# Fitting a nanobody to a helix-turn-helix domain

A phenylalanine sits on a loop of this target, flanked by charged residues and just ahead of a short, acidic helix. The target is a helix-turn-helix type 11 domain-containing protein from unclassified Bacteroidota, and the binder was a 115-residue nanobody. Every structure and every effect on binding described here was computed, and none was measured.

Target sequence: MLIPNWYNTKTTVKTKVKSSQKSSQKSSQKIIDLIKNDKFVTTEDMANSISISRRAIAKQIAKLKKEGIIERIGPDKGGYWKLLK

Starting nanobody: EVQLVESGGGLVQAGESLRLSCAASGSISDNSSFGWYRQPPGKQREGVAAILSGGGTEYAESVKGRFAISKANAKNTVYLQMNSLRPEDTAVYYCKVFDYDSSYWGQGTQVTVSS

Here is the predicted structure of the unmutated complex.
Amino acid sequence: MLIPNWYNTKTTVKTKVKSSQKSSQKSSQKIIDLIKNDKFVTTEDMANSISISRRAIAKQIAKLKKEGIIERIGPDKGGYWKLLK
Amino acid sequence: EVQLVESGGGLVQAGESLRLSCAASGSISDNSSFGWYRQPPGKQREGVAAILSGGGTEYAESVKGRFAISKANAKNTVYLQMNSLRPEDTAVYYCKVFDYDSSYWGQGTQVTVSS
């Protein structure tokens, strides 16, 4: 009879990975939702609203840009976020 | 480093007008954009109007044709003219000055529109 730990190695790892992936996807989705609500949202607004660091915001933005989900239109001053997908 | 002082809120009847002012002080770049936001009772803060550094303006659909944003550059002051006010315009109105990464928010001014 296999011990639950053998099954739960993947389940525990999947639960951690799913929880970590859900938390990461939750932050990315929150950024997308903030842009939907206000295309002029700043990275400071994002960090404060989501309660994560500005560095974490920068990482998520770089990921979303690389995945073709968002784009920065115009210069940093006077520009805005555009949702591509 | 930037301070925003909002004024002009109050209690008015539906159909009346109000003009909000946002006086900005401190080191403000000519490239900064300004926005008016509002938070209705029990709801999330939402964008109302923006005036970009290049002079372009944008409005929420619900206020187009009734609200007008303008800027007096010599005074570092941004205005929101609110005409034909409706009870659903009741909210705390906030001024924001912003660029890519930085936001400075005012304290908010209450606008209450009674029917």
């Amino acid at each position: 009879m296999l011990i639950p730990n053998w099954y739960n190695t993947k389940t525990t790892v999947k639960t951690k990975v799913k929880s970590s992936q859900k938390s990461s996807q939750k932050s990315s989705q929150k950024i997308i939702d903030l842009i939907k609500n206000d295309k002029f949202v700043t990275t400071e607004d994002m960090a404060n609203s989501i309660s994560i660091s500005r560095r974490a915001i920068a990482k998520q933005i770089a990921k979303l840009k690389k995945e073709g989900i968002i784009e920065r239109i115009g210069p940093d001053k006077g520009g805005y976020w555009k949702l591509l997908k | 480093e930037v301070q925003l002082v909002e004024s002009g809120g109050g209690l008015v009847q539906a159909g009346e007008s109000l003009r909000l002012s946002c006086a900005a002080s401190g080191s403000i770049s000519d490239n900064s954009s300004f926005g008016w936001y509002r938070q209705p009772p029990g709801k999330q803060r939402e964008g109302v109007a923006a005036i970009l550094s290049g002079g372009g303006t944008e409005y929420a659909e619900s206020v187009k044709g009734r609200f007008a944003i303008s800027k007096a550059n010599a005074k570092n002051t941004v205005y929101l003219q609110m005409n034909s006010l409706r009870p659903e315009d009741t909210a705390v109105y906030y001024c924001k000055v912003f660029d890519y990464d930085s936001s400075y928010w005012g304290q908010g001014t209450q606008v209450t529109v009674s029917s």

Residues are numbered sequentially along each chain, without an antibody numbering scheme. At the start, that phenylalanine, target F40, lay against the binder's A50, L52, E58 and F98, while CDR3 ran along target residues T42 to D45. Each variant added binder mutations to the running best and was compared with it.

## The F40 patch and the CDR1 edge

The first variant was N31D/E58F. In CDR1, N31 rested against target K77; in CDR2, E58 formed a salt bridge with target K39 and touched F40. The pair ranked higher and became the running best. In a shifted pose, D31 made a salt bridge with K77, while F58 packed against K39 and F40. Charge pairing and a larger nonpolar surface are both plausible contributors.

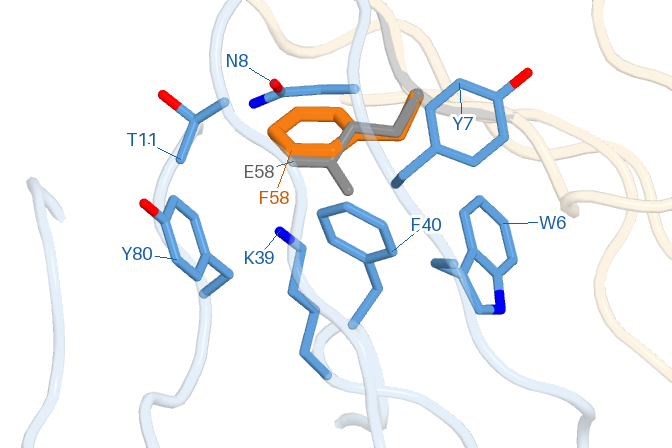
E58F near target K39, F40 and Y80, with the old binder laid onto the new pose, the old side chain gray, the new one orange and target residues blue. Each close-up shows one of several predicted models, with close polar atoms joined by dashes; the text goes by what most predictions agree on, which may be fewer bonds.

S29N/D101L changed a CDR1 serine that grazed target K77 and a CDR3 aspartate whose backbone bonded to that of target E44. It ranked lower. N29 found no lasting partner, while L101 kept the E44 bond and added a backbone hydrogen bond to T43. Leucine may suit this polar surface poorly, though the contacts show no clear cause.

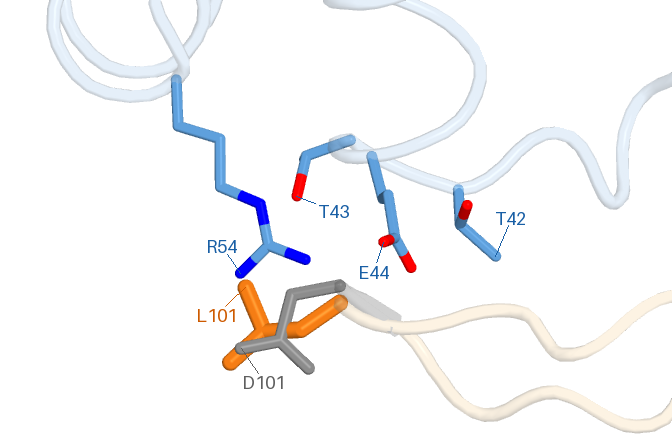
D101L beside target T42, T43, E44 and R54.

Next came S32Q/S33N in CDR1, where S32 had no stable target contact and S33 only brushed target G78. This variant ranked higher and was carried forward. Q32 stayed clear of the target, N33 lightly touched G78 and G79, and binder Y100 lost its contacts with target D76. Nothing there explains the gain.

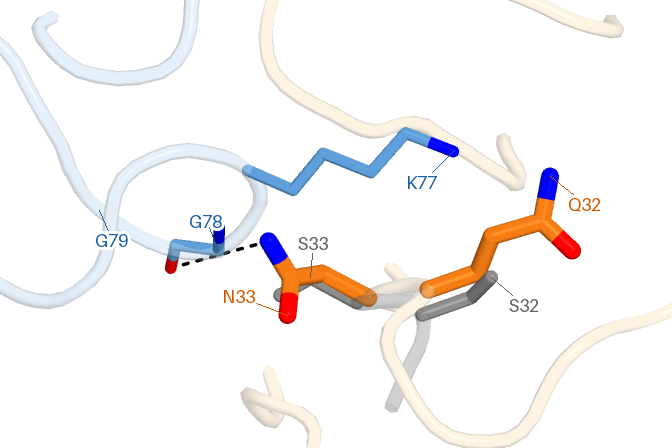
S32Q and S33N near target K77, G78 and G79.

## CDR3 and the acidic helix

D101L/S103L replaced two polar CDR3 residues. D101 by now had a salt bridge with target R54 alongside its backbone bond, and S103 hydrogen-bonded to target T42, D45 and, through backbone, E44. The result ranked far lower, with no reliable pose. Leucine side chains cannot form hydrogen bonds, so the pair probably left polar groups unsatisfied.

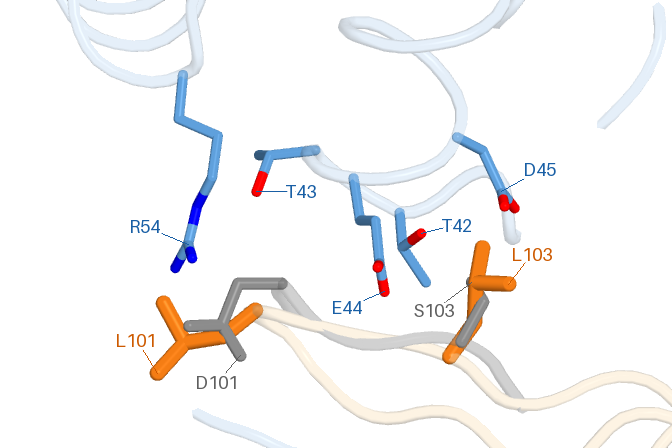
D101L and S103L near target T42, E44, D45 and R54, with the variant laid onto the earlier design's pose.

Y100I/S103Y altered the same serine along with Y100, which lay against target T43, R72, K77 and W81 and made backbone bonds to T43 and K77. This too ranked far lower. I100 kept the backbone bonds but stopped packing against T43. Y103 reached target N48, but merely pressed on T42, E44 and D45, and binder K96 lost its bond to the F40 backbone. A bulky ring may have displaced a close-fitting polar network.

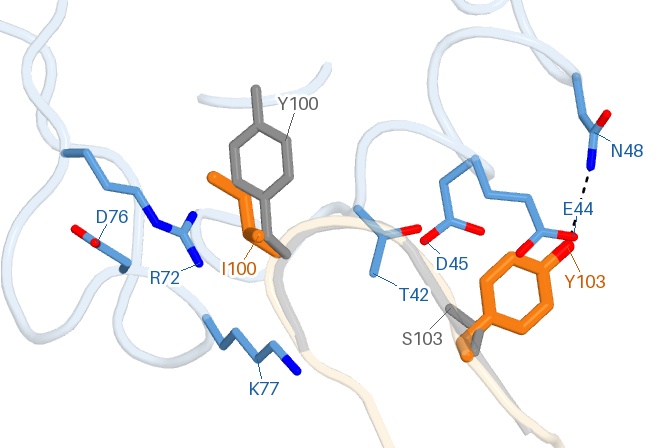
Y100I and S103Y near target T42, D45, N48, R72 and K77, with the old binder laid onto the new pose.

In D31Y/K96N, the outgoing aspartate touched target K77, and the outgoing CDR3 lysine bonded to the F40 backbone and paired with target D45. The variant fell far lower in the ranking and could not be placed with confidence. Asparagine is shorter than lysine and uncharged, a likely handicap beside D45, although D31Y may share the blame.

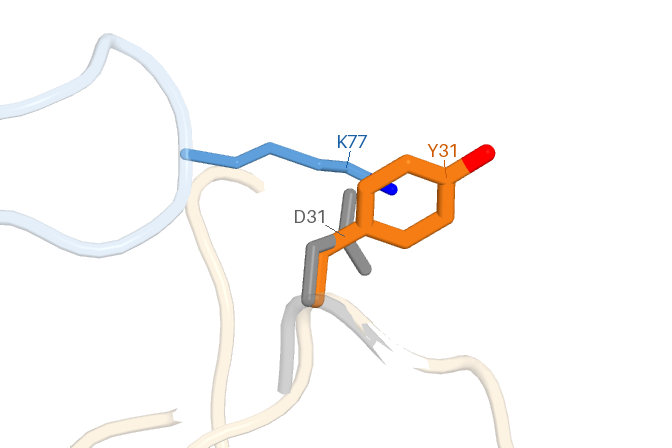
D31Y beside target K77, with the variant laid onto the earlier design's pose.

## Position 58 against F40 and Y80

Q32S/F58E restored two starting residues. Q32 had no regular partner, whereas F58 now packed against target K39, F40 and Y80. The reversion ranked lower. The pose moved, and E58 regained its K39 salt bridge but missed Y80, while K96 lost its backbone bond to F40. Covering the aromatic patch seemed to be worth more than the charge pair.

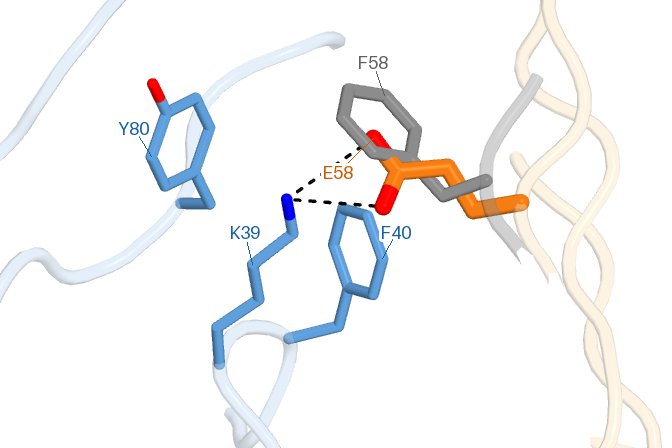
F58E beside target K39, F40 and Y80.

F58I/S103T swapped that same phenylalanine and the serine bonded to target T42, E44 and D45. It ranked far lower. I58 held K39 and F40 but not Y80. T103 kept the serine's hydrogen bonds and pressed against D45, and K96 gained a salt bridge with target D38. Lost aromatic packing or crowding by threonine's methyl could have contributed, but the contacts hardly account for so large a drop.

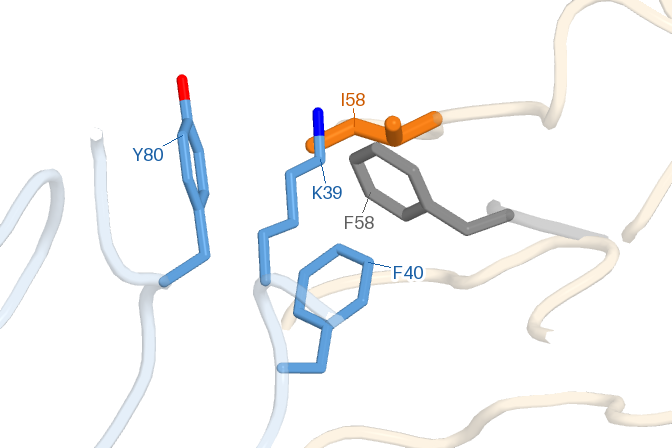
F58I beside target K39, F40 and Y80.

## Around R72, D76 and W81

F34W/Y100R paired a CDR1 residue lacking steady target contact with the tyrosine lying against target T43, R72, K77 and W81. It ranked higher and took over as the running best. W34 made no lasting contact either. R100 preserved the backbone bonds, packed against R72, D76 and W81, and formed a salt bridge with D76, while D101 gained a hydrogen bond to T43. Arginine's long stem and charged tip seem suited to this site, though W34 may have helped from within the nanobody.

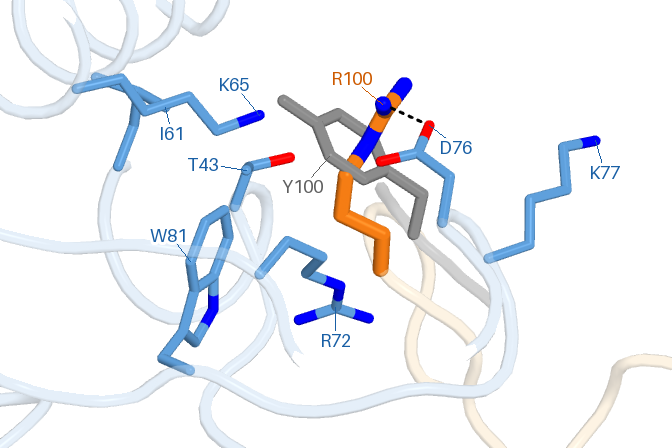
Y100R among target T43, R72, D76, K77 and W81.

Y59K/R100I changed Y59, a CDR2 residue with no settled target contact, and the arginine paired with target D76. The ranking was far lower. K59 engaged nothing, and I100 kept the backbone bonds and the packing on R72 and W81 but lost D76. Binder N33 also lost the hydrogen bond and packing it had by then established with target G78. The arginine may have been steadying that whole target loop.

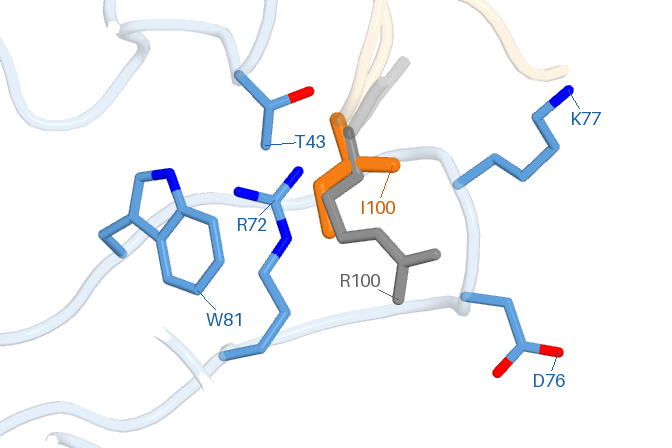
R100I among target T43, R72, D76, K77 and W81.

G56S/R100E reversed the charge facing target D76 and added a side chain at G56, which had no regular contact. It also ranked far lower. S56 stayed off the target. In an altered pose, E100 paired with target K65 but lost D76 and the backbone bond to K77. Repulsion from D76 is a reasonable inference, although replacing a glycine can also strain a loop.

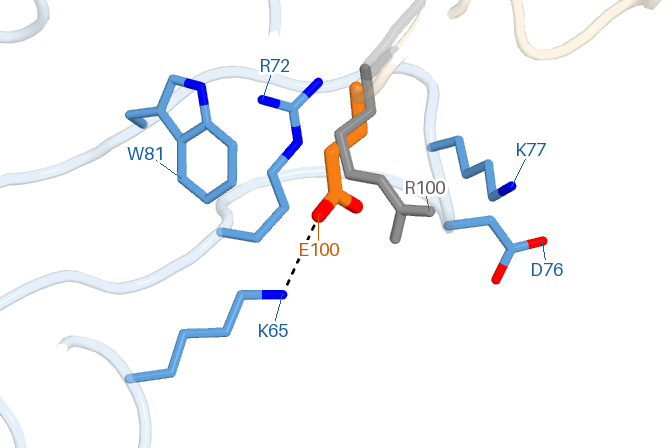
R100E among target K65, R72, D76, K77 and W81.

## The margins of CDR2 and CDR3

Y59L/S102Y involved the non-contacting Y59 and a CDR3 serine that skimmed target T42 and E44. It ranked about level, so the running best stayed. L59 made no steady contact, Y102 packed against and hydrogen-bonded to target R54, and D101 gained a salt bridge with R54. Extra contacts at this edge apparently added little, unless Y59L offset them.

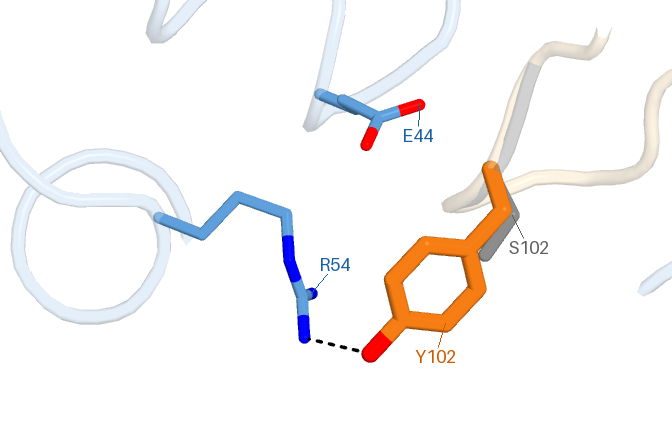
S102Y near target E44 and R54.

T57V/R100L replaced a CDR2 threonine without a stable partner and, again, the arginine bridging to target D76. This one ranked lower. V57 remained out of contact. L100 still packed against R72 and W81 but lost D76 and the K77 backbone bond, and N33 came away from G78. Nonpolar packing alone seemed a poor substitute for arginine.

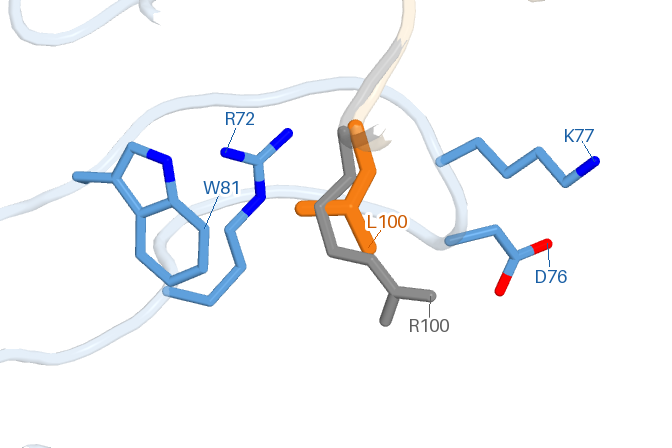
R100L among target R72, D76, K77 and W81.

## The aromatic patch and its neighbors

F58P/S102L removed the ring covering target K39, F40 and Y80, plus the serine at the fringe of T42 and E44. It came out lower in the ranking. The pose shifted, leaving P58 against target W6 and F40, and L102 only grazing T42, E44 and R54. Binder W105 gained packing on D45, but A50 left F40 and N33 left G78. Proline probably could not fill the same space.

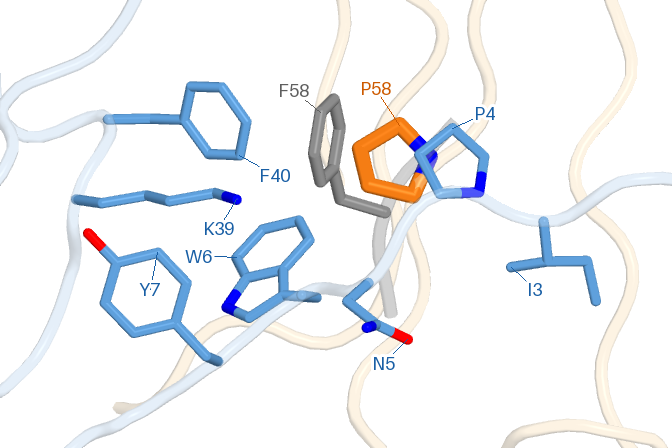
F58P near target W6, K39 and F40.

F58Y/R100E added a hydroxyl to that ring and put an acid in place of target D76's partner. The combination ranked lower. Y58 touched K39 and F40 but not Y80. E100 paired with target R72 this time, yet again lost D76 and the K77 backbone bond, and N33 lost G78. The new salt bridge seemingly did not compensate, and tyrosine's own effect could not be separated out.

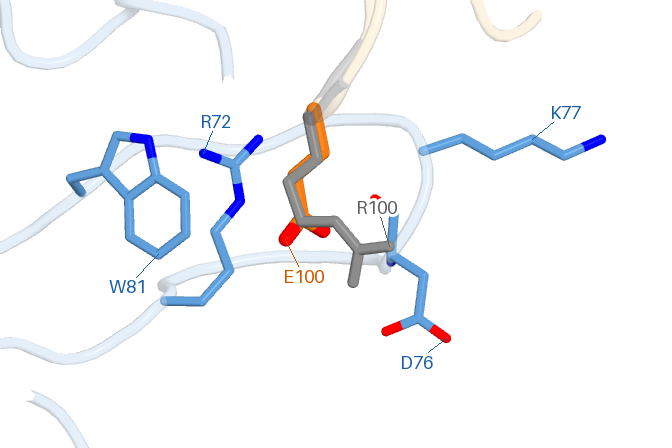
R100E among target R72, D76, K77 and W81.

F58V/Y59D changed the phenylalanine on target K39, F40 and Y80 together with its non-contacting neighbor. It ranked lower. V58 met W6 and F40 but neither K39 nor Y80, D59 found no partner, and K96 lost its bond to the F40 backbone. Valine was likely too small to span the patch.

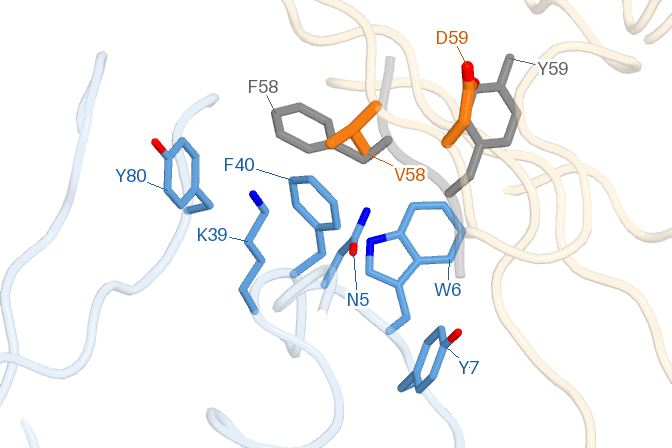
F58V and Y59D near target W6, K39, F40 and Y80.

## What this target wants

The best design overall was the F34W/Y100R variant, carrying N31D/S32Q/S33N/F34W/E58F/Y100R. It ranked far higher than the start, and its interface was predicted with confidence.

Final nanobody: EVQLVESGGGLVQAGESLRLSCAASGSISDDQNWGWYRQPPGKQREGVAAILSGGGTFYAESVKGRFAISKANAKNTVYLQMNSLRPEDTAVYYCKVFDRDSSYWGQGTQVTVSS

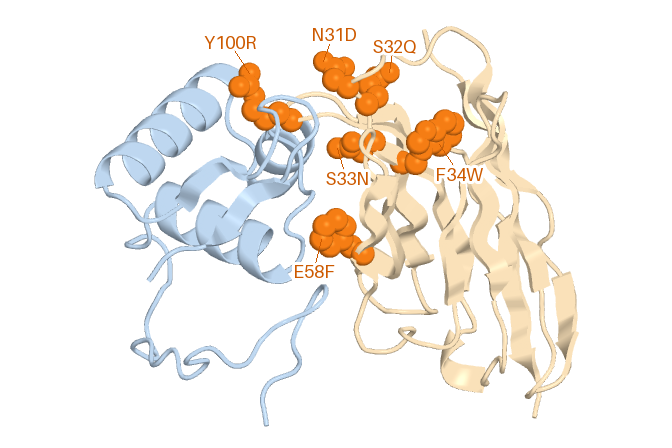
The whole final complex, with the target pale blue, the binder pale orange and side chains that differ from the start as orange spheres.

Because mutations came in pairs, the preferences at single positions are inferences. The predictions favored nonpolar cover for target F40, supplied by binder A50, L52, F58 and F98, with phenylalanine at 58 also reaching Y80. They favored arginine at 100, lying against target R72 and W81 and pairing with D76.

Along the acidic helix, the preferred binder residues were polar: K96 for target D45, D101 beside T43 and E44, and a small serine at 103 for T42 and D45. At the edges, binder D31 met target K77, N33 bonded to the G78 backbone, and framework Y37 bonded to D38.

The predictions argued against replacing F58 with a smaller or acidic residue, putting acidic or aliphatic side chains at 100, placing leucine at 101, enlarging S103, or giving up the lysine at 96.